# Changing a minibinder against a PTS EIIA domain

The surface that this binder covered lay along one helix of the target and the loops beside it, where hydrophobic side chains mixed with charged residues and backbone groups. The target was a PTS EIIA type-2 domain-containing protein from unclassified Verrucomicrobiota, and the sequence shown may be just one domain of it.

Target sequence: MPFIKAIRLGDFPGQAECLEYMLGALAPDMPAETLSDLKEAVYLREDTASTYLEDGLAVPHGRISGLGAEYVVAGISSGGVDWPTEDCRANLVILVAVDRSRVAAYLSILQKIIKWRKSLGGSAAGISPEEMARGLELALN

Starting binder, 63 residues: MENEKIDFDSEEAFEIIKIAIKAGIDLEELFRKMLNKDNQKKIKAAADDPEKLKEVVKELAAQ

Predicted structure:
């Protein structure tokens, strides 16, 4: 079962600063070297193709070797975070970290996040971090 | 547990999901079809061409 953190996203100059902030929330949960590998994986993945899905939802992610658990950092931004390749703003940025060998777990987490987002309907900009954490705990567990 | 593992890039899988969402395709059904090795080969053959990938996703949904 993934470890889930929910945070409120402040104003950022751009996407990269937002991702750095979210990745920083994992610092207590993994060795510094693992976090560094995760950061590289997340940035490389986003450079390959955007992780924006729809309706203000983006799912940046990284797959690395030797990760002992799955991690989800769920961020809410009422004003939105720029996703420049999509010319859009994301109100829900849900960062996923999984082990490279666990493709089925990765796909399951993605499917459940998407179902959860649809269950919210409309704009999700007003959801609180507490509501998001609870909803994702139920959806992913 | 089935010992068959999914043998394709997570980047390919994410792009397929993006296409399925836009097309209104049921993700559970699509995911089940993606476990089929012949379907995985079709996906891998189309992975670098967004238009071919869209065609593959629509084909899988029509099965």
């Amino acid at each position: 079962m993934p470890f889930i953190k929910a945070i409120r996203l402040g104003d950022f100059p751009g996407q990269a600063e937002c991702l750095e902030y979210m990745l920083g929330a994992l610092a207590p949960d993994m060795p510094a070297e693992t976090l560094s590998d995760l950061k590289e994986a997340v940035y490389l993945r986003e450079d390959t193709a955007s992780t924006y899905l729809e309706d203000g939802l983006a799912v940046p992610h990284g797959r690395i070797s030797g990760l002992g658990a799955e991690y989800v950092v769920a961020g809410i931004s009422s004003g939105g975070v720029d996703w420049p390749t999509e010319d859009c703003r994301a109100n829900l940025v849900i960062l996923v970290a999984v082990d490279r060998s666990r493709v089925a777990a990765y796909l399951s987490i993605l499917q459940k996040i998407i179902k959860w987002r649809k269950s919210l309907g409309g704009s999700a900009a007003g959801i609180s971090p507490e509501e998001m954490a609870r909803g994702l705990e139920l959806a992913l567990n | 547990m089935e010992n068959e593992k999914i043998d394709f890039d997570s980047e390919e899988a994410f792009e397929i999901i993006k296409i399925a969402i836009k097309a209104g395709i049921d993700l559970e059904e699509l995911f089940r079809k993606m476990l089929n090795k012949d379907n995985q080969k079709k996906i891998k053959a189309a992975a670098d061409d967004p238009e071919k990938l869209k065609e593959v996703v629509k084909e899988l949904a029509a099965q």

All structures and effects described here came from computational prediction, not measurement. Each round changed the running best, the leading design at that point, and was compared with it.

## The second helix and the loop before it

In round 1, the F31I variant was predicted to gain affinity for the target. F31, in the binder's second helix, had rested against target L107. Isoleucine kept that contact and also reached target Q111, although binder E28 lost its salt bridge to target K115. The smaller, branched side chain may have fitted the target helix better than a flat ring. F31I was carried forward.

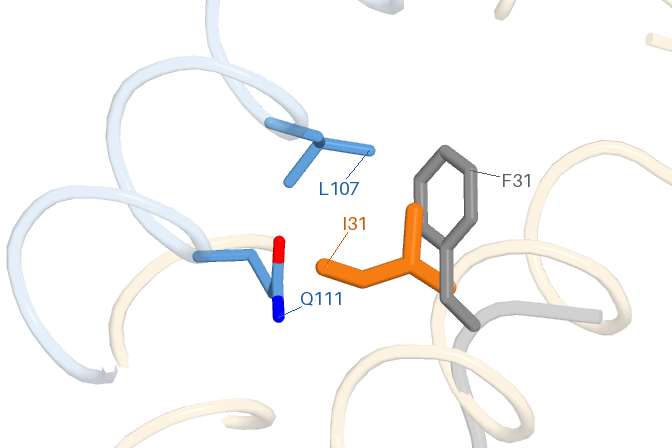
F31I is shown with the old side chain in gray, the new one in orange, and target L107 and Q111 in blue. The close-ups each come from a single predicted structure, whose polar contacts are dashed; the text counts only contacts that most of the models share.

Round 2 gave a binder carrying D26N, which roughly matched the running best in predicted binding. Neither residue at this loop position made lasting contact with the target, which may be why removing the charge mattered little. The change was not kept.

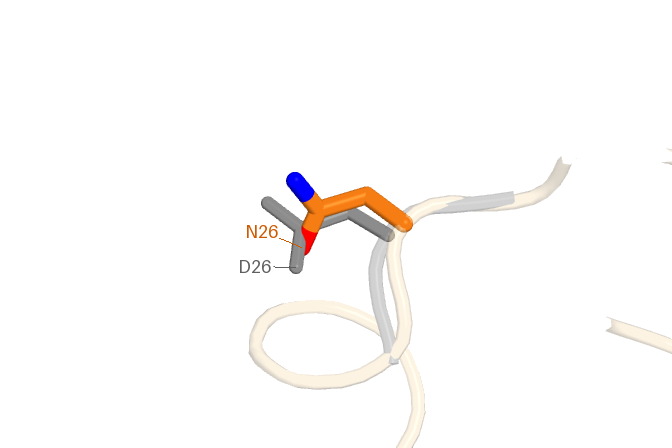
D26N is shown with no target residue near enough to draw.

## Where the two helices meet the target

With I17V in place in round 3, predicted binding rose. Valine, in the binder's first helix, still met target L110 as isoleucine had. Elsewhere, binder I6 gained contact with target A104 and binder A13 with target Y106, while binder L35 left A104. Trimming one carbon may have let the neighboring residues settle closer. I17V joined the running best.

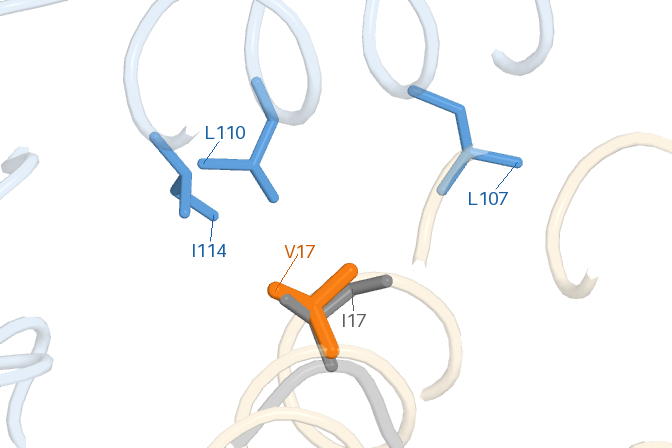
I17V is shown beside target L107, L110 and I114.

Round 4 combined A13I, F14H and L27I, which together left predicted binding about where it was. In the first helix, I13 touched target Y106 and L107, as alanine had. H14 lost the phenylalanine's contact with target L110 but formed hydrogen bonds to target Y106 and the T51 backbone. In the second helix, I27 only grazed target I114, which leucine had rested against. Gains and losses may have cancelled, but the individual effects could not be separated. None was kept.

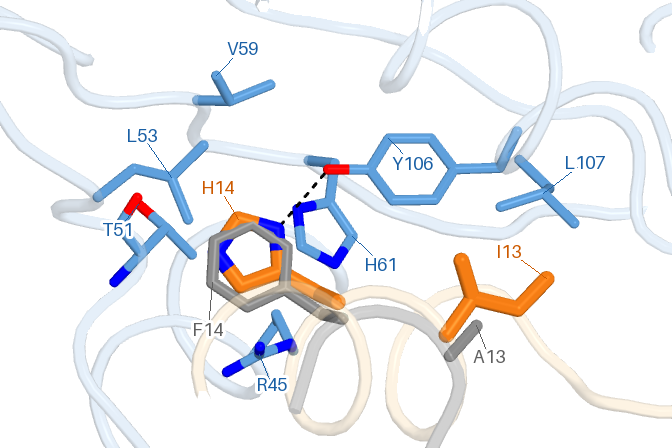
F14H and A13I are shown with target R45, T51, L53, V59, H61, Y106 and L107.

The E28W variant of round 5 was predicted to lose a great deal of affinity. E28, in the second helix, had only brushed target Q111 and K115. With tryptophan there, the binder could not be placed reliably on the target, so the cause remained uncertain. A bulky ring may have been a poor substitute for an acid at this polar edge. E28 stayed.

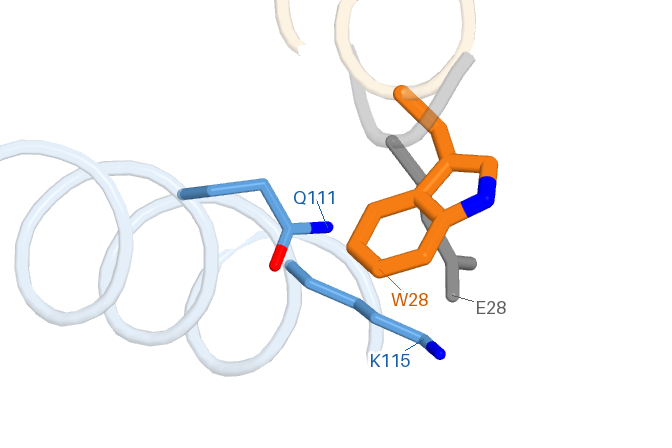
E28W is shown with target Q111 and K115.

## The start of the first helix and its surroundings

Round 6 produced a binder carrying S10Q, which far outperformed the running best in predicted binding. Serine, early in the first helix, had formed a hydrogen bond to target R63. Glutamine kept the serine's contact with target Y106 but bonded instead to the backbone of target V98 and D99. Its longer reach probably let the amide anchor to this loop, whose backbone offered polar partners. S10Q was carried forward.

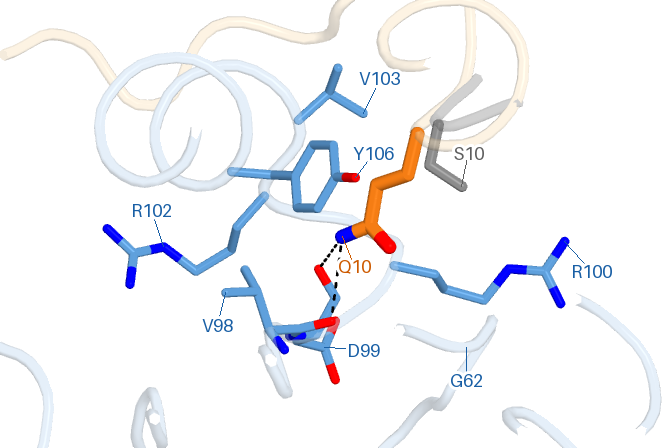
S10Q is shown with target G62, V98, D99, R100, R102, V103 and Y106.

With D9E, A13L and F14W in place in round 7, predicted binding fell sharply. In the binder's opening loop, E9 lost the salt bridge that aspartate had made with target R63. In the first helix, L13 added contact with target V103 and W14 with target V59. However, the binder shifted, its F8 left target V103 and L107, and its Q10 lost the bond to the target's V98 backbone. The added bulk may have displaced it, though no single change could be blamed. All were dropped.

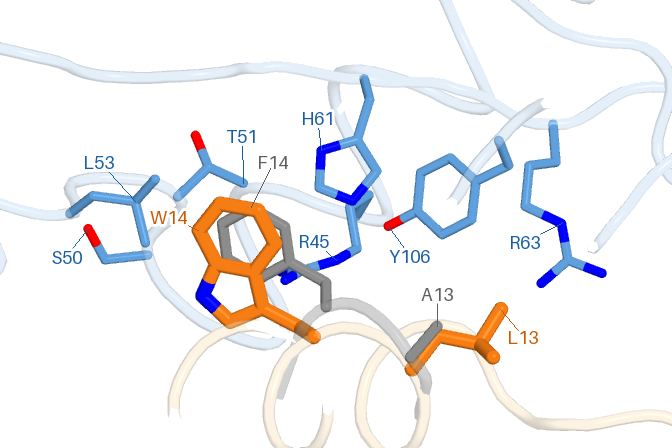
F14W and A13L are shown with target R45, S50, T51, L53, H61, R63 and Y106.

In round 8, F8Q pushed predicted binding steeply downward. F8, in the opening loop, had covered target V103 and L107, whereas glutamine found no stable partner. The binder shifted, losing its D9 salt bridge to target R63 and its Q10 bond to the target's V98 backbone. The ring appeared to hold this region in place through hydrophobic contact that an amide could not supply. F8 was retained.

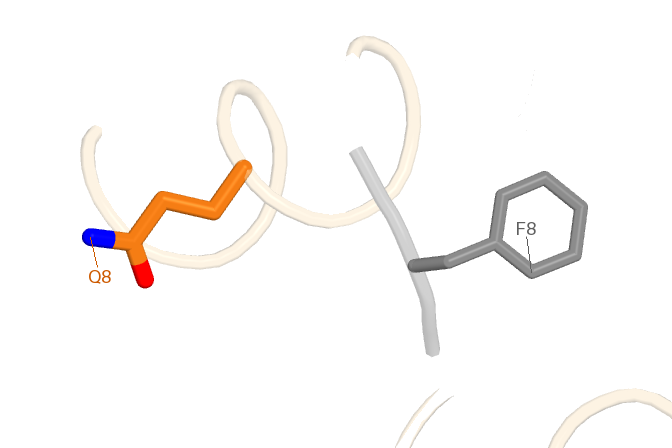
F8Q is shown with the old binder overlaid on the new pose and no target residue near enough to draw.

## Along the first helix and the opening loop

The round 9 variant, with I6L, D9T and I21L, was predicted to gain affinity. In the opening loop, L6 kept the contacts with target V103 and A104, while T9 gave up the salt bridge to target R63 and only skimmed V103. In the first helix, L21 added target I114 to the existing contacts with L53 and E54. Binder E2 also came to lie against target A105 and form a hydrogen bond to S108. Broader coverage of the target helix may have helped, but the credit belonged to the set, which was carried forward whole.

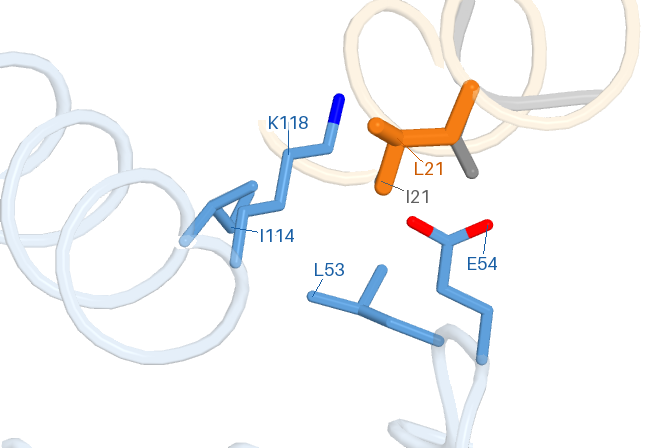
I21L is shown with target L53, E54, I114 and K118.

Round 10 gave a binder carrying K18Y, which underperformed the running best in predicted binding. K18, in the first helix, had touched target L53, bonded to the Y52 backbone and formed a salt bridge with E86. Tyrosine kept only the L53 contact, and binder E15 lost its salt bridge to target R45. The rigid ring may have been awkward to accommodate beside this target loop. It was rejected.

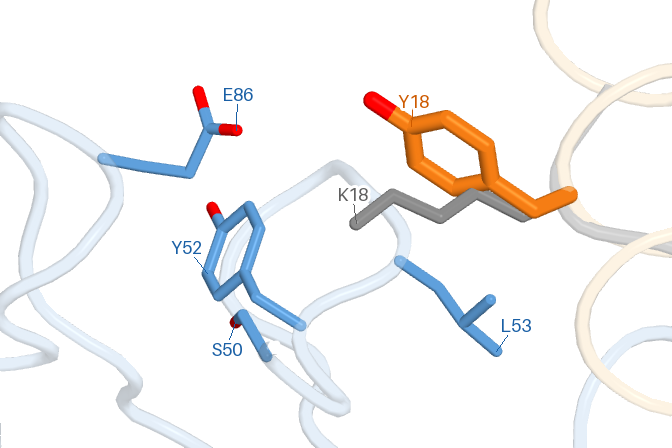
K18Y is shown with target S50, Y52, L53 and E86.

With E11D in place in round 11, predicted binding stayed about level. Aspartate kept this first-helix position's salt bridge to target R63, added one to R45 and formed a hydrogen bond to H61. Binder A13, meanwhile, left target Y106. Either acid seemed to suit this basic patch, and the extra polar contacts brought no clear benefit. E11 remained.

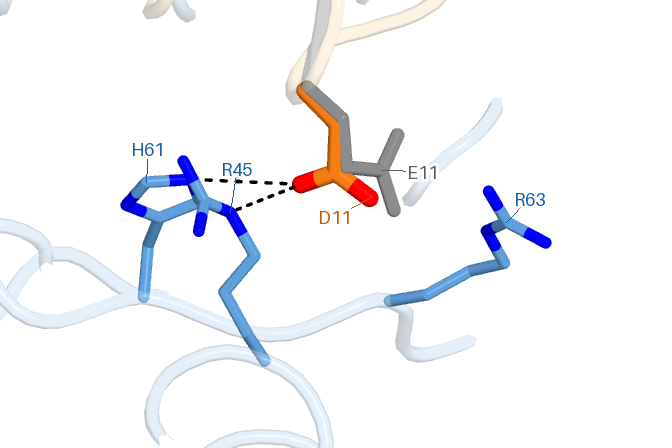
E11D is shown with target R45, H61 and R63.

In round 12, Q10L pushed predicted binding downward. Leucine lay against target R63, V98, V103 and Y106, but its side chain could not replace glutamine's hydrogen bonds to the V98 and D99 backbone. Binder M1 and E2 also lost contacts around target S108. Together with S10Q, this suggested that the site rewarded a polar tip as well as reach. Glutamine stayed.

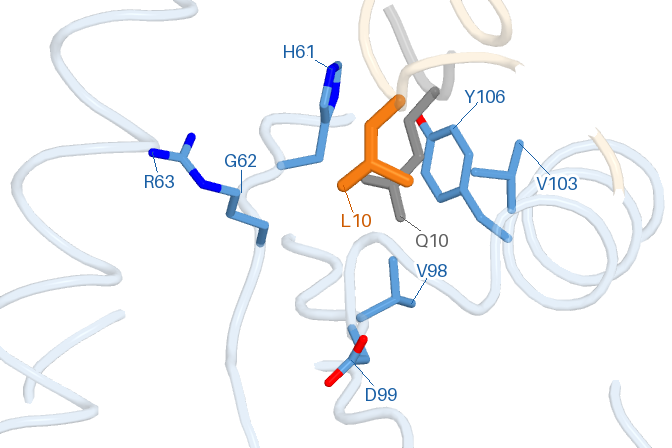
Q10L is shown with target H61, G62, R63, V98, D99, V103 and Y106.

The E11Y variant of round 13 was predicted to lose much of its affinity. Tyrosine leaned against target R45 and T48, but the salt bridge to R63 was gone, as were contacts from binder M1 and E2 to target S108. Since aspartate had been tolerated, the likely problem was trading a negative charge for a large neutral ring beside the arginines. The change was discarded.

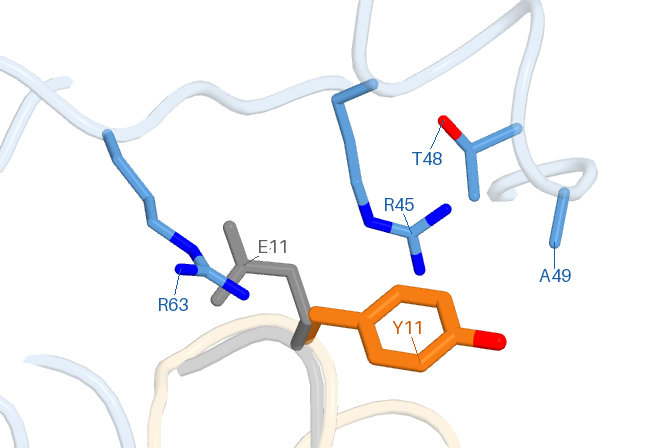
E11Y is shown with target R45, T48, A49 and R63.

## The binder's loops

Round 14 produced a binder carrying E4G, D7Y and D26N, which fell short of the running best in predicted binding. E4 had only grazed target A104, and none of the new loop residues held a target contact. Binder M1 and E2 lost contacts with the target helix. D26N alone had been neutral in an earlier design, so the other changes may have unsettled the opening loop, though the direct contacts explained little. None was kept.

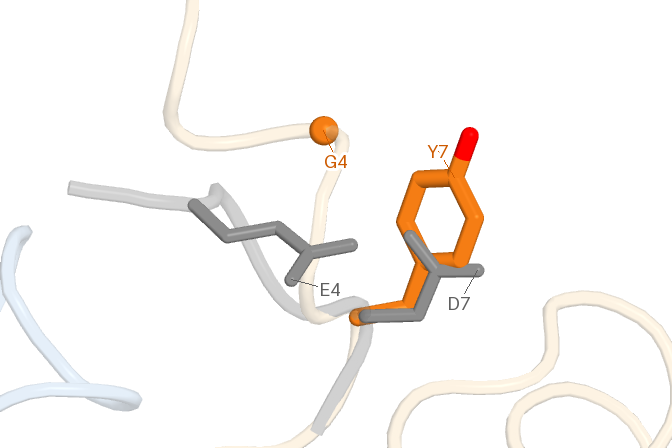
E4G and D7Y are shown with the old binder overlaid on the new pose and no target residue near enough to draw.

## The middle of the first helix

With F14M in place in round 15, predicted binding held roughly steady. Methionine kept the contacts with target T51 and L53 and exchanged H61 for V59 and L110. A flexible hydrophobic chain could apparently fill this site about as well as a ring. F14 remained in the running best.

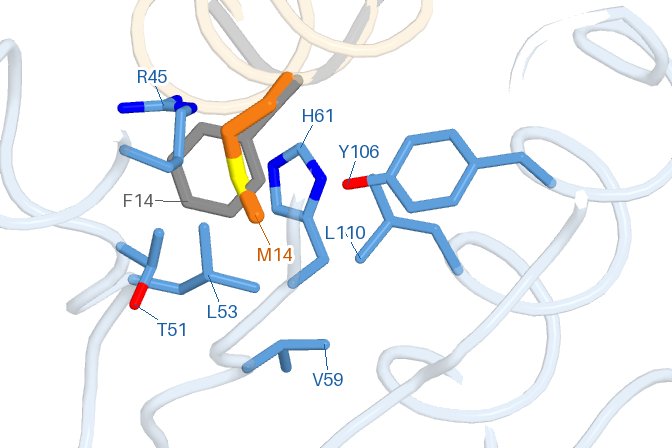
F14M is shown with target R45, T51, L53, V59, H61, Y106 and L110.

In round 16, A13L drove predicted binding far downward. Leucine added target L107 to alanine's contact with Y106, but binder M1 and E2 lost contacts around target A105 and S108. Leucine had also been part of the large drop in round 7. Size alone was an incomplete explanation, because isoleucine had been tolerated alongside other changes in round 4, so shape or neighboring residues probably mattered. A13 stayed.

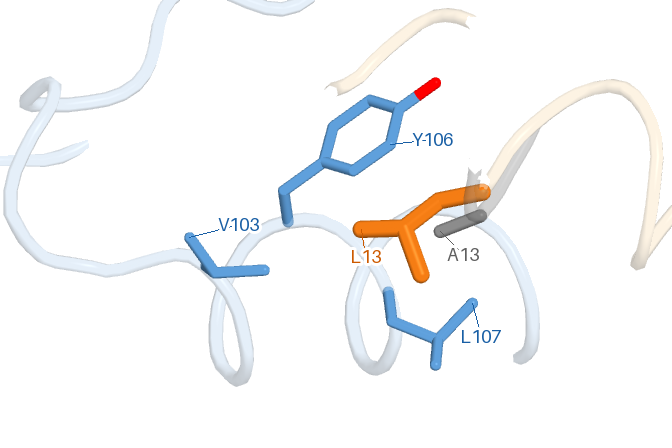
A13L is shown with target V103, Y106 and L107.

The K18A variant of round 17 was predicted to keep about the affinity of the running best. Alanine made only faint contact with target L53 and lost the links to the Y52 backbone and E86. Those polar contacts therefore seemed dispensable, and the earlier cost of K18Y more likely came from the tyrosine itself. K18A was not adopted.

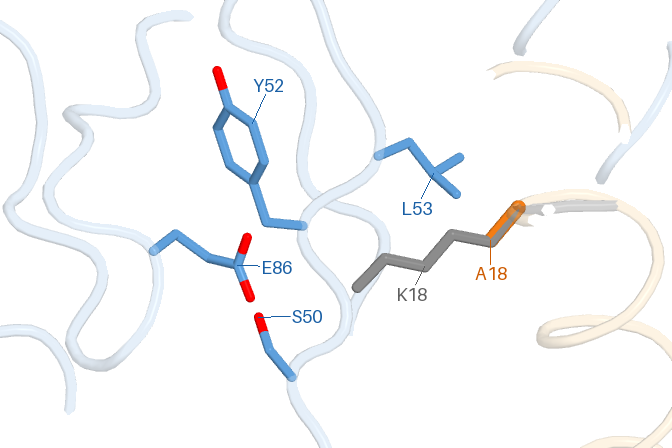
K18A is shown with target S50, Y52, L53 and E86.

## The end of the second helix

Round 18 gave a binder carrying M34L, L35Y and N36E, which was about equal to the running best in predicted binding. L34 had a lighter contact with target L107 than methionine, Y35 reached target A104 where leucine had held no contact, and loop position 36 stayed free of the target. Binder F8 also left L107. The new contact may have offset the losses, and the set was not kept.

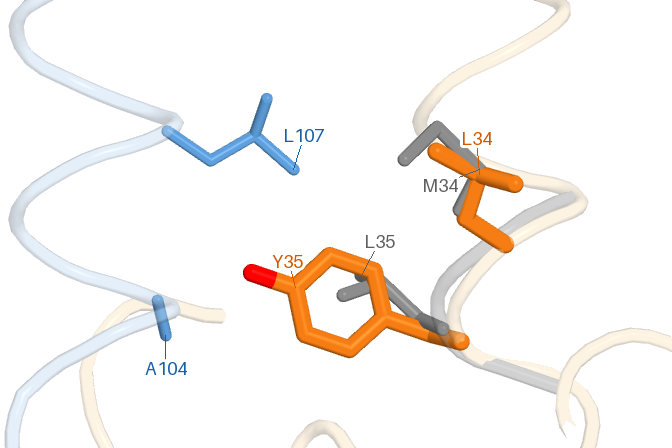
M34L and L35Y are shown with target A104 and L107.

## The complete interface

The best design overall came from round 9 and carried I6L, D9T, S10Q, I17V, I21L and F31I. It was predicted to bind far better than the starting binder, and its interface was modelled with confidence.

Final binder: MENEKLDFTQEEAFEIVKIALKAGIDLEELIRKMLNKDNQKKIKAAADDPEKLKEVVKELAAQ

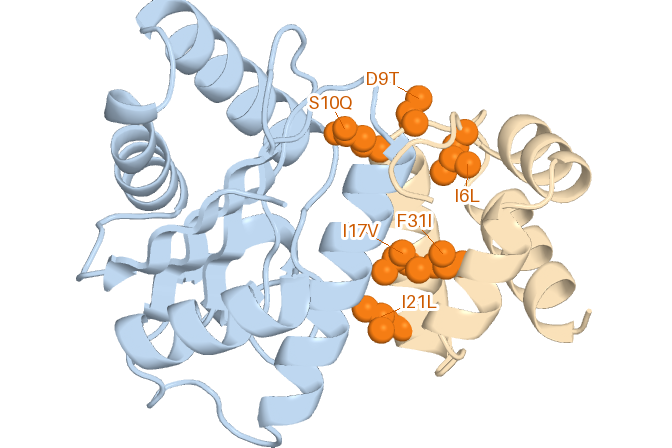
The final complex is shown with the target in pale blue, the binder in pale orange, and the side chains that differ from the start as orange spheres.

The predictions favored hydrophobic cover along the target helix. Binder L6 and F8 covered the patch formed by target V103, A104 and L107, while binder V17, L21, L27, I31 and M34 met target L107, L110 and I114 between them. Valine was preferred to isoleucine at binder position 17, and isoleucine to phenylalanine at 31. Position 14, facing target T51 and L53, accepted phenylalanine or methionine.

Among the polar contacts, the predictions favored glutamine at binder position 10, reaching the backbone of target V98 and D99, and an acid at 11, beside target R63. Position 18 tolerated lysine or alanine. They argued against glutamine at binder position 8, leucine at 10 or 13, tyrosine at 11 or 18 and, with no reliable structure to explain it, tryptophan at 28.